Designing a minibinder against a bacterial DUF402 domain-containing protein

The binder covers a stretch of this DUF402 protein made of strands and neighboring loops, where aromatic and other nonpolar side chains lie beside charged ones. The starting design is a helical minibinder of 75 residues. All structures and outcomes here come from computer prediction, and real binding may differ.

Target sequence: MRVTPAPGDVVRVVMTKWGRRPHWEFDGVLLGSDHHGDWIGLSTGSTMSRPGADYVAPVDQVILVPAPGANAERGWVATFHAAHGPVHTYVDMTTPPYWDRFEVHAVDLDLDVIRGTAGRVWVDDEDEFAQHRVELGYPDEIVELAVATAERVHRAVLDEAAPFDGSAGTWLNLLAHR

Starting binder sequence: PNYFKLYILYLLQKFARSNDSDDVRKVIRSLEQLLENNGDDLSDEKKELLEELIEELKETGDFSLLDKVIDVFER

Here is the predicted structure of the unmutated complex.
């Protein structure tokens, strides 16, 4: 019996809010790994759930769980959508993701870096971050990491630096032809 | 991720600039349902703009506020 997932395995993404508060959870398929990290596929029609709400993926999407490195370089989880999706790229600022058997875990820290379908790039939910850092009690080092990571990711997405350079296209194609 | 906001952007982009009264009616119904079920996931500004768009669609069937709503949702 395998204790870590292999390509083709069903895996679970477990996002929480600070303080072990439940957030979004959903199943995906581990597509494989490269030097950027681990790639998880979610097909059109996949359900994401949190207490009180469900969301159904309107297009295929792939999630990049970044490879081990400095925490600032790994303090995010990126989602790339197939054509005609809501946005092109959606990067959540998080605690560094970690695997526990077939589950990947990350704490969502509110800040997001997004590229829209028309190409505009912005940082989202700064007001929610400002509210939650007080209400949920983020330690100063977590606040500093989230802000620094958001600034770095924002520049990388703007500049289309790897892994935001179109690398997800191969993984989206693999998902579509399974 | 704020999946409610993502689905609103998806709906708006999919039905943008439609002159079909059935499409307009579908968008109105979908937006109203999303606000009822998930409105608390939006800032007051975004919620108010969505409500304004819905009222414009009901009165005229016109997406004249669409670009403004998308611009605010991409901020």
């Amino acid at each position: 019996m395998r204790v870590t997932p292999a390509p083709g395995d069903v895996v679970r993404v477990v996002m929480t809010k600070w303080g072990r508060r439940p957030h979004w959870e959903f199943d995906g398929v581990l597509l494989g790994s490269d030097h950027h990290g681990d790639w998880i596929g979610l097909s059109t029609g996949s359900t994401m759930s949190r207490p009180g709400a469900d969301y159904v993926a309107p297009v295929d999407q792939v999630i990049l769980v970044p490879a081990p490195g400095a925490n600032a370089e790994r303090g995010w989880v990126a989602t790339f959508h197939a054509a005609h999706g809501p946005v092109h790229t959606y990067v959540d600022m998080t605690t560094p993701p970690y695997w526990d058997r077939f589950e990947v875990h990350a704490v969502d820290l509110d800040l997001d870096v997004i590229r829209g379908t028309a190409g505009r790039v912005w940082v989202d939910d700064e007001d929610e971050f400002a509210q939650h850092r007080v209400e949920l009690g983020y330690p100063d080092e977590i606040v500093e990491l989230a802000v620094a990571t958001a600034e770095r990711v924002h520049r990388a997405v703007l500049d289309e630096a790897a892994p935001f350079d179109g690398s997800a296209g191969t993984w989206l194609n693999l998902l579509a032809h399974r | 991720p704020n999946y409610f906001k993502l689905y609103i952007l998806y709906l708006l982009q999919k039905f943008a600039r439609s002159n079909d009264s059935d499409d307009v009616r579908k968008v109105i119904r979908s937006l109203e349902q999303l606000l009822e079920n998930n409105g608390d996931d939006l800032s007051d500004e975004k919620k108010e703009l969505l409500e304004e768009l819905i009222e414009e669609l009901k009165e005229t069937g016109d997406f004249s506020l669409l670009d403004k709503v998308i611009d605010v949702f991409e901020r």

Each variant is compared with the template, the best design up to that point. Mutations are always in the binder, and the target's residues are identified as such.

What does Tyr3→Lys + Ser43→Asn + Glu74→Arg do to the starting design? Tyr3, in the first helix, packs against target Trp24, Met48 and Tyr55. Among the loop residues, Glu74 rests on target Trp122 and Ser43 has no regular partner. Predicted affinity decreases sharply, and the model cannot place the binder reliably. Putting a charge against a nonpolar patch may contribute, as may the charge reversal at 74.

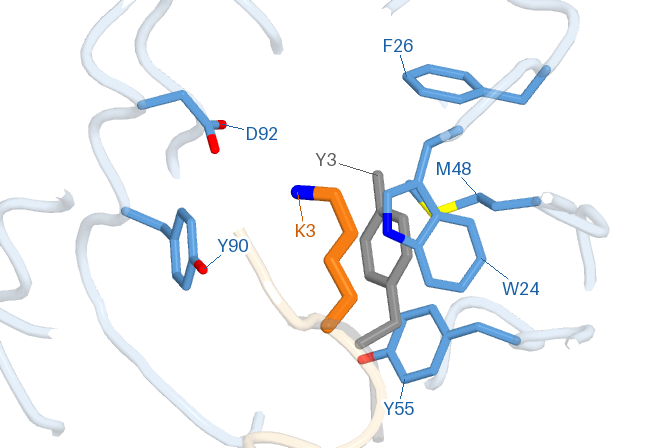
Binder Tyr3→Lys near target Trp24, Met48 and Tyr55, with the old side chain gray, the new one orange and target residues blue. Each close-up shows one of several predicted models, with close polar atoms joined by dashes; the text follows the consensus of the predictions, so the two can differ.

How does Tyr3→Met + Leu6→Tyr + Glu74→Leu fare? It alters two of the same sites, plus Leu6, which lies against target Pro86, Val87 and Tyr90. The combination is computed to be highly unfavorable, again with no dependable binding geometry. Methionine lacks a flat ring and tyrosine may crowd the leucine's site, but the effects cannot be separated.

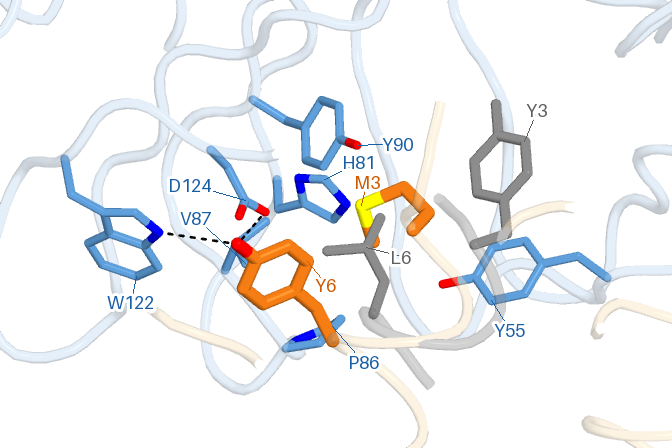
Binder Leu6→Tyr and Tyr3→Met, with target Tyr55, Pro86, Val87 and Tyr90.

What about Tyr3→Phe + Gln13→Lys? The first removes a hydroxyl, while the second replaces a first-helix glutamine that hydrogen-bonds to target Thr117 and the backbone of target Pro86. The modelled interaction gets much stronger, and this variant becomes the template. Both new residues keep the old partners, while binder Leu9 gains target Pro86 and binder Tyr10 loses target Gly85. Lysine's charged amine may suit the backbone carbonyl better, though neither mutation is tested alone.

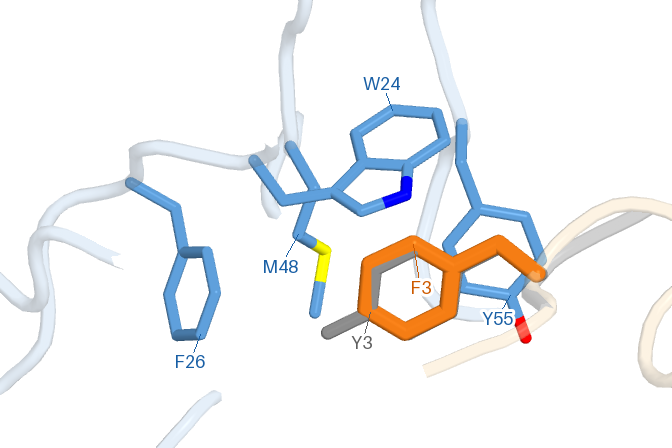
Binder Tyr3→Phe beside target Trp24, Phe26, Met48 and Tyr55.

What follows from Pro1→Leu + Tyr10→Gln? The terminal Pro1 packs on target Trp24, Tyr90 and Asp92 and forms a backbone hydrogen bond to that tryptophan. Tyr10 lies against target Pro58 and Pro86. The pair is expected to hurt considerably. Leu1 shifts its backbone bonding to target His23, Asp92 and Asp108, and Gln10 adds a bond to the backbone of target His84, which binder Arg17 stops touching. The extra bonds may not repay the loss of proline's rigidity or tyrosine's ring.

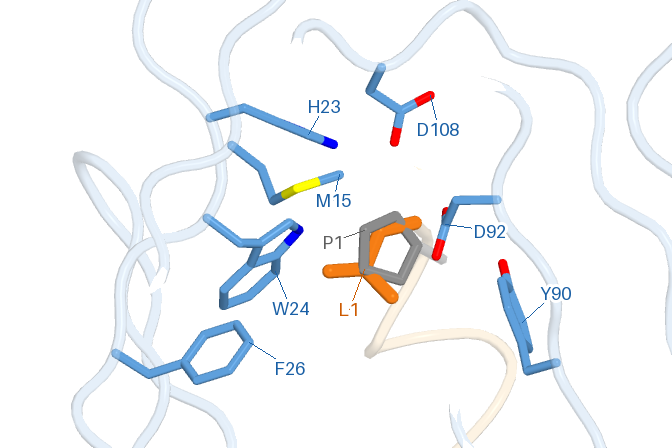
Binder Pro1→Leu among target His23, Trp24, Tyr90, Asp92 and Asp108.

How does the template respond to Leu9→Ile + Asp41→Gln? Leu9 touches target Pro86, and Asp41, in the second helix, forms a salt bridge with target Arg50. Predicted affinity is essentially unchanged, so the template stays. Ile9 keeps the proline contact and Gln41 hydrogen-bonds to the arginine, suggesting that this charge pair is dispensable.

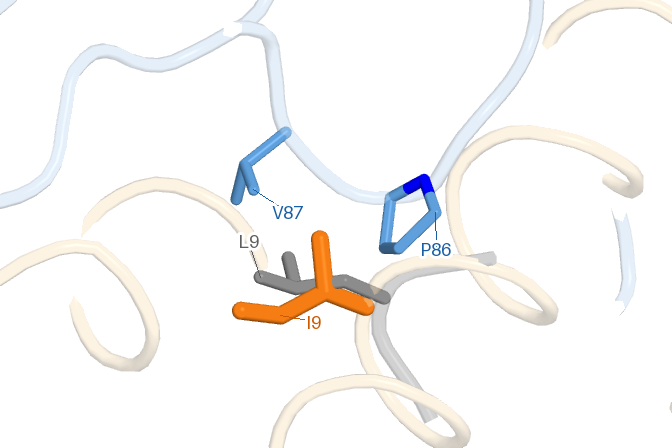
Binder Leu9→Ile next to target Pro86 and Val87.

Where does Pro1→Met + Phe3→Pro lead? Both original residues contact target Trp24, and Phe3 also covers target Met48 and Tyr55. This variant underperforms in silico. Pro3 retains those three partners, while Met1 reaches target Phe26 and Met48 but gives up the backbone bond to target Trp24. That rearrangement or the smaller surface at position 3 could be responsible.

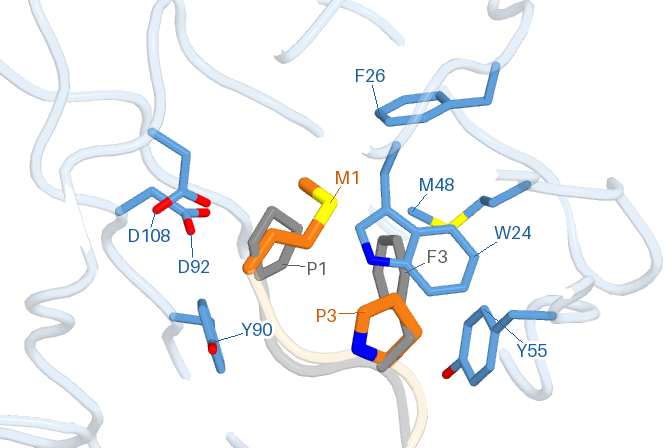
Binder Pro1→Met and Phe3→Pro, with target Trp24, Phe26, Met48 and Tyr55.

What is the effect of Phe3→Thr + Tyr7→Leu + Tyr10→Ile? These rings line one face of the first helix, with Phe3 on the nonpolar patch, Tyr7 on target Tyr55 and Tyr10 on the two target prolines. The modelled interaction gets far weaker, and the binder's position becomes uncertain. Removing three aromatic rings together probably strips away too much packing surface.

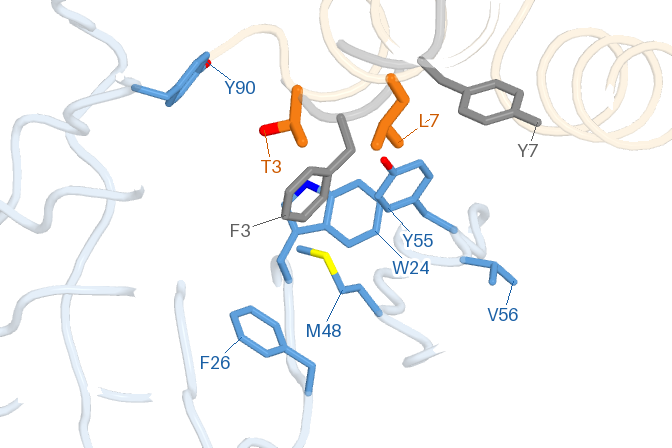
Binder Phe3→Thr and Tyr7→Leu near target Trp24, Met48 and Tyr55.

And Arg17→Thr + Glu74→Trp? Arg17, late in the first helix, leans on target His84, while Glu74 meets target Trp122. Predicted affinity falls steeply. Trp74 spreads across target Ile114, Trp122 and Asp124, but Thr17 has no lasting contact and binder Lys13 loses its bond to the backbone of target Pro86. The added bulk may displace the binder, or threonine may simply be too short.

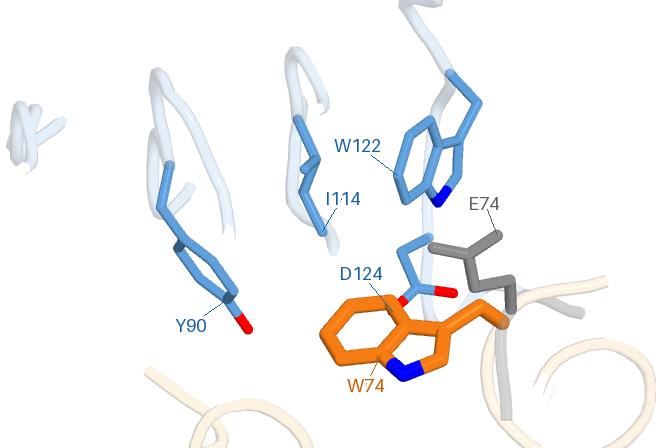
Binder Glu74→Trp with target Ile114, Trp122 and Asp124, the old binder laid onto the new pose.

What happens with Pro1→Trp + Lys13→Val? Pro1 sits against target Trp24, Tyr90 and Asp92, and Lys13 bonds to target Pro86 and Thr117. The change is computed to be strongly unfavorable, leaving no trustworthy placement. Valine's side chain cannot make hydrogen bonds, and tryptophan may be too large for the terminal site.

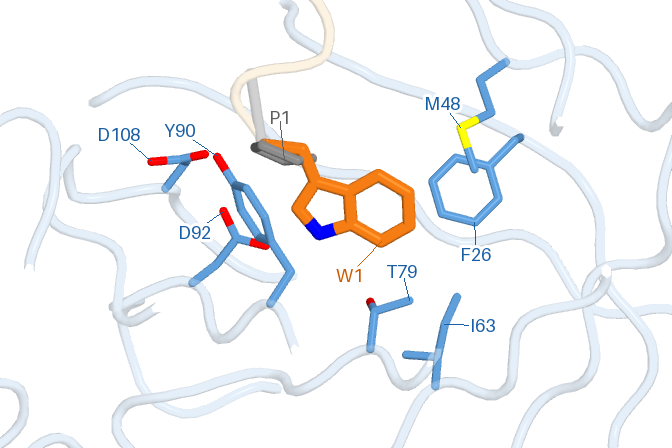
Binder Pro1→Trp near target Phe26, Met48, Tyr90 and Asp92.

How does Phe3→Tyr + Val24→Trp compare? Phe3 occupies the patch of target Trp24, Met48 and Tyr55, whereas binder Val24, in the second helix, has no consistent target contact. The variant outperforms the template in silico and replaces it. Tyr3 has the same partners and the binder's new Trp24 has none, so contacts do not explain the gain. Tyrosine's return does hint that Lys13 drove the earlier improvement.

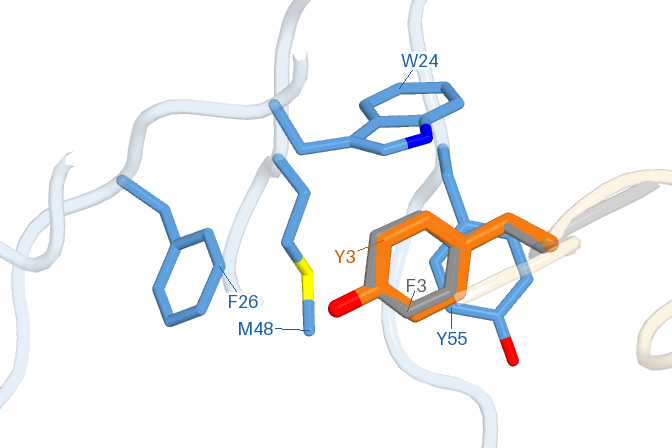
Binder Phe3→Tyr with target Trp24, Phe26, Met48 and Tyr55.

What comes of Lys13→Trp + Arg17→His? These residues face the same region, Lys13 bonding to target Pro86 and Thr117 and Arg17 touching target His84. Together the mutations are expected to hurt badly. Trp13 packs on target His84 without either hydrogen bond, and His17 loses contact. New contacts appear elsewhere, including a salt bridge from binder Lys46 to target Asp127, but apparently cannot replace what the long, basic side chains provide.

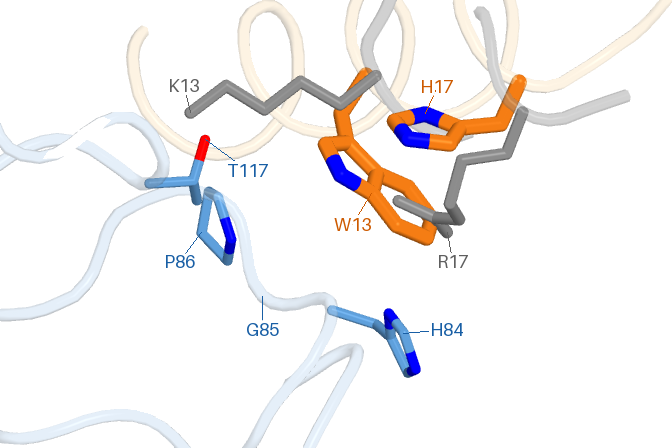
Binder Lys13→Trp and Arg17→His beside target His84, Gly85, Pro86 and Thr117.

What does exchanging rings, Tyr3→Trp + Tyr7→Phe, produce? Both tyrosines touch target Tyr55, and Tyr3 also meets target Trp24 and Met48. Predicted affinity decreases. Trp3 adds target Gln61 and Phe7 adds target Pro58, so touching more residues is not enough. The larger ring may fit less comfortably, or a lost hydroxyl may matter.

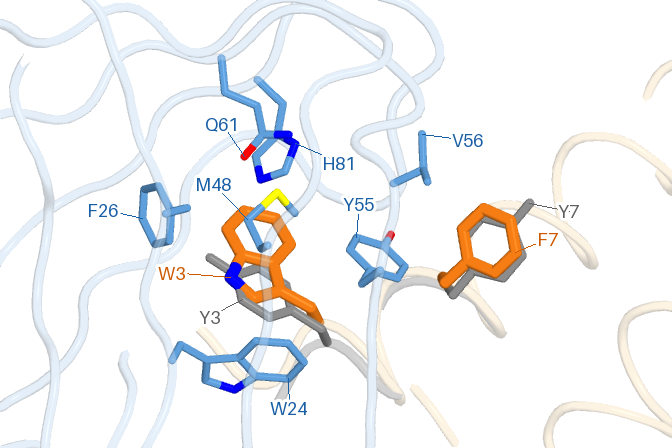
Binder Tyr3→Trp and Tyr7→Phe, with target Trp24, Met48, Tyr55 and Gln61.

What is the result of Pro1→Phe + Tyr3→Lys + Arg75→Gln? Pro1 and Tyr3 both engage target Trp24 and nearby residues, while the terminal Arg75 only grazes target Trp122 and Asp124. The variant underperforms by a wide margin in silico. Phe1 retains only target Tyr90, Lys3 lies against the nonpolar patch, and Gln75 remains peripheral. The lost backbone bond at position 1 and the charge at 3 are plausible causes.

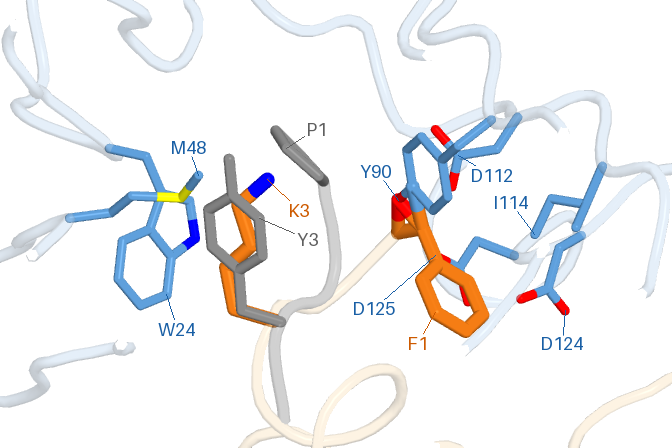
Binder Pro1→Phe and Tyr3→Lys near target Trp24, Met48 and Tyr90.

What about Tyr3→Leu + Phe73→Asn? Tyr3 fills its usual patch, and Phe73, in the fourth helix, just brushes target Trp122. The modelled interaction weakens greatly, with no reliable arrangement of the two proteins. Leucine may pack less well than a ring, and polar Asn73 could disturb the binder's own fold.

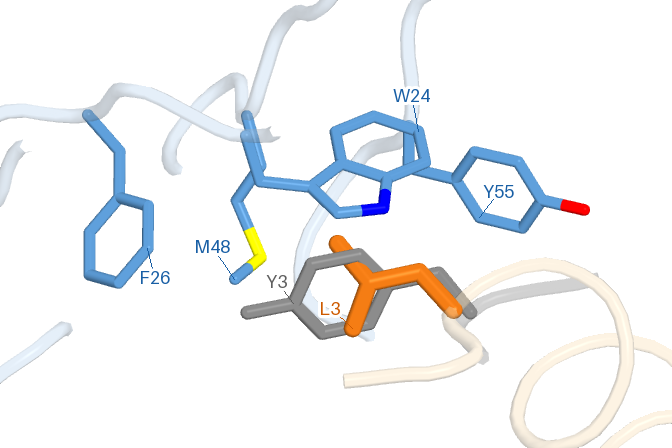
Binder Tyr3→Leu beside target Trp24, Phe26, Met48 and Tyr55.

How does Glu74→Asp + Arg75→Tyr affect the binder's tail? Glu74 packs on target Trp122, which Arg75 touches only lightly. The pair is computed to be very unfavorable. Both new residues pack on that tryptophan, so the contacts offer no clear reason.

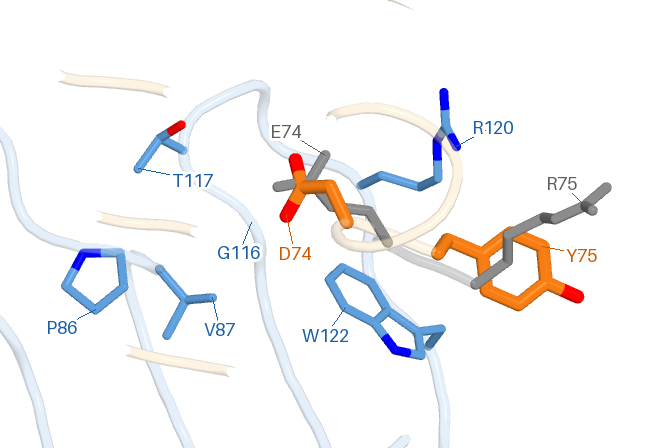
Binder Glu74→Asp and Arg75→Tyr with target Thr117, Arg120 and Trp122.

What does Tyr3→Pro + Tyr7→Lys do? It replaces both rings on target Tyr55, including the one covering target Trp24 and Met48. This is expected to hurt. Lys7 still touches target Tyr55, but Pro3 loses target Met48, and binder Pro1 loses its bond to target Trp24 and its packing on target Tyr90. Position 3 may help seat the whole terminus.

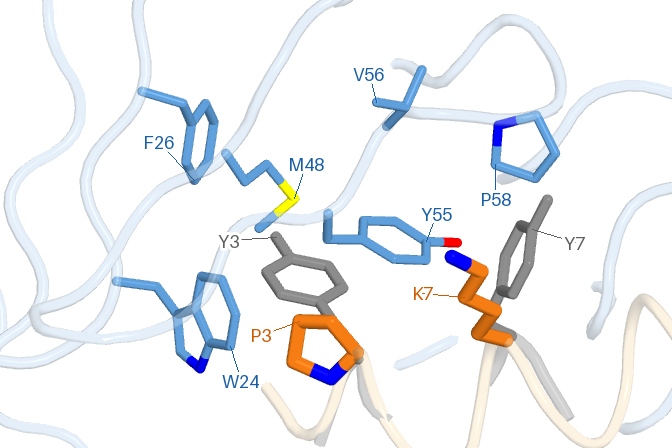
Binder Tyr3→Pro and Tyr7→Lys near target Trp24, Met48 and Tyr55.

And Tyr7→Lys + Ala16→Leu + Asp41→Lys? Tyr7 rests on target Tyr55, Ala16 has no regular partner, and Asp41 only skims target Arg50 in this template. The variant performs about equally in silico and is not carried forward. Lys7 keeps its contact, Leu16 makes none, and Lys41 sits near the like-charged arginine. Positions 7 and 41 seem tolerant, which points to Pro3 as the likelier cause of the preceding loss.

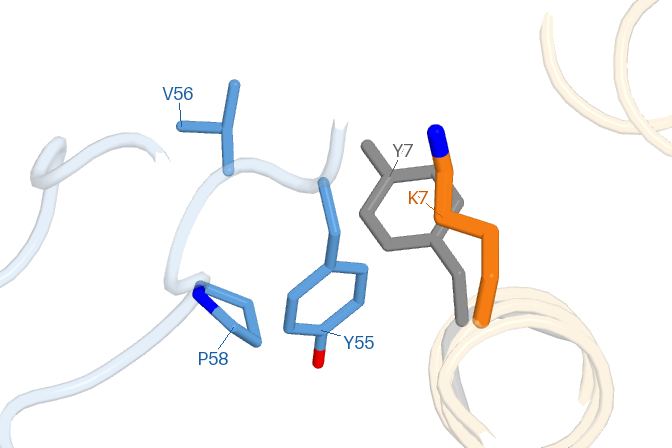
Binder Tyr7→Lys beside target Tyr55, Val56 and Pro58.

What follows from Phe4→Pro + Ser18→Thr + Lys46→Gln? These sit in the first helix, a loop and the third helix, and none steadily touches the target. Predicted affinity increases, and the variant becomes the template. Pro4 now packs on target Trp24, binder Tyr3 gains target Phe26, and binder Tyr7 gains target Pro58. Proline often suits a helix's first turn and may settle this end, though Thr18 and Gln46 could contribute without making contact.

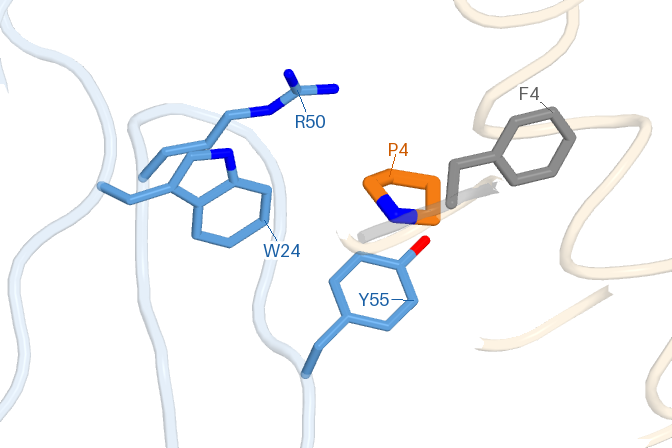
Binder Phe4→Pro with target Trp24, Arg50 and Tyr55.

This last template is the best design overall. It carries Phe4→Pro + Gln13→Lys + Ser18→Thr + Val24→Trp + Lys46→Gln, far outperforms the start in silico, and has a confidently modelled interface.

Final binder sequence: PNYPKLYILYLLKKFARTNDSDDWRKVIRSLEQLLENNGDDLSDEQKELLEELIEELKETGDFSLLDKVIDVFER

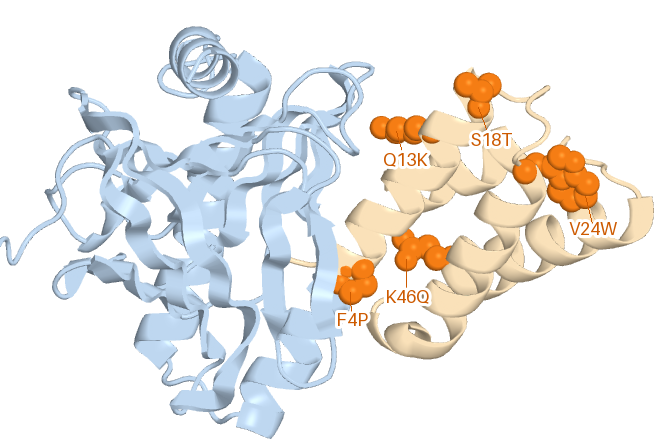
The whole final complex, with the target pale blue, the binder pale orange and side chains that differ from the start as orange spheres.

For this target, the predictions favor an interface carried by the binder's first helix and the residues just before it. They favor Pro1 against target Trp24, Tyr90 and Asp92, tyrosine or phenylalanine at 3 on target Trp24, Met48 and Tyr55, and Pro4 alongside. Further along, they favor nonpolar Leu6 and aromatic Tyr10 around target Pro86, a long hydrogen-bond donor such as Lys13 for that proline's backbone and target Thr117, and Arg17 on target His84. Binder Lys5 forms salt bridges with target Asp124 and Asp125, and binder Asp71 with target Arg120, though neither is varied here. Binder positions 7, 9 and 41 appear more forgiving.

The predictions disfavor larger residues at position 1, charged, aliphatic or oversized ones at 3, hydrophobic ones at 13, and changes to the Glu74 and Arg75 tail near target Trp122. Because every variant combines mutations, each of these preferences remains an inference.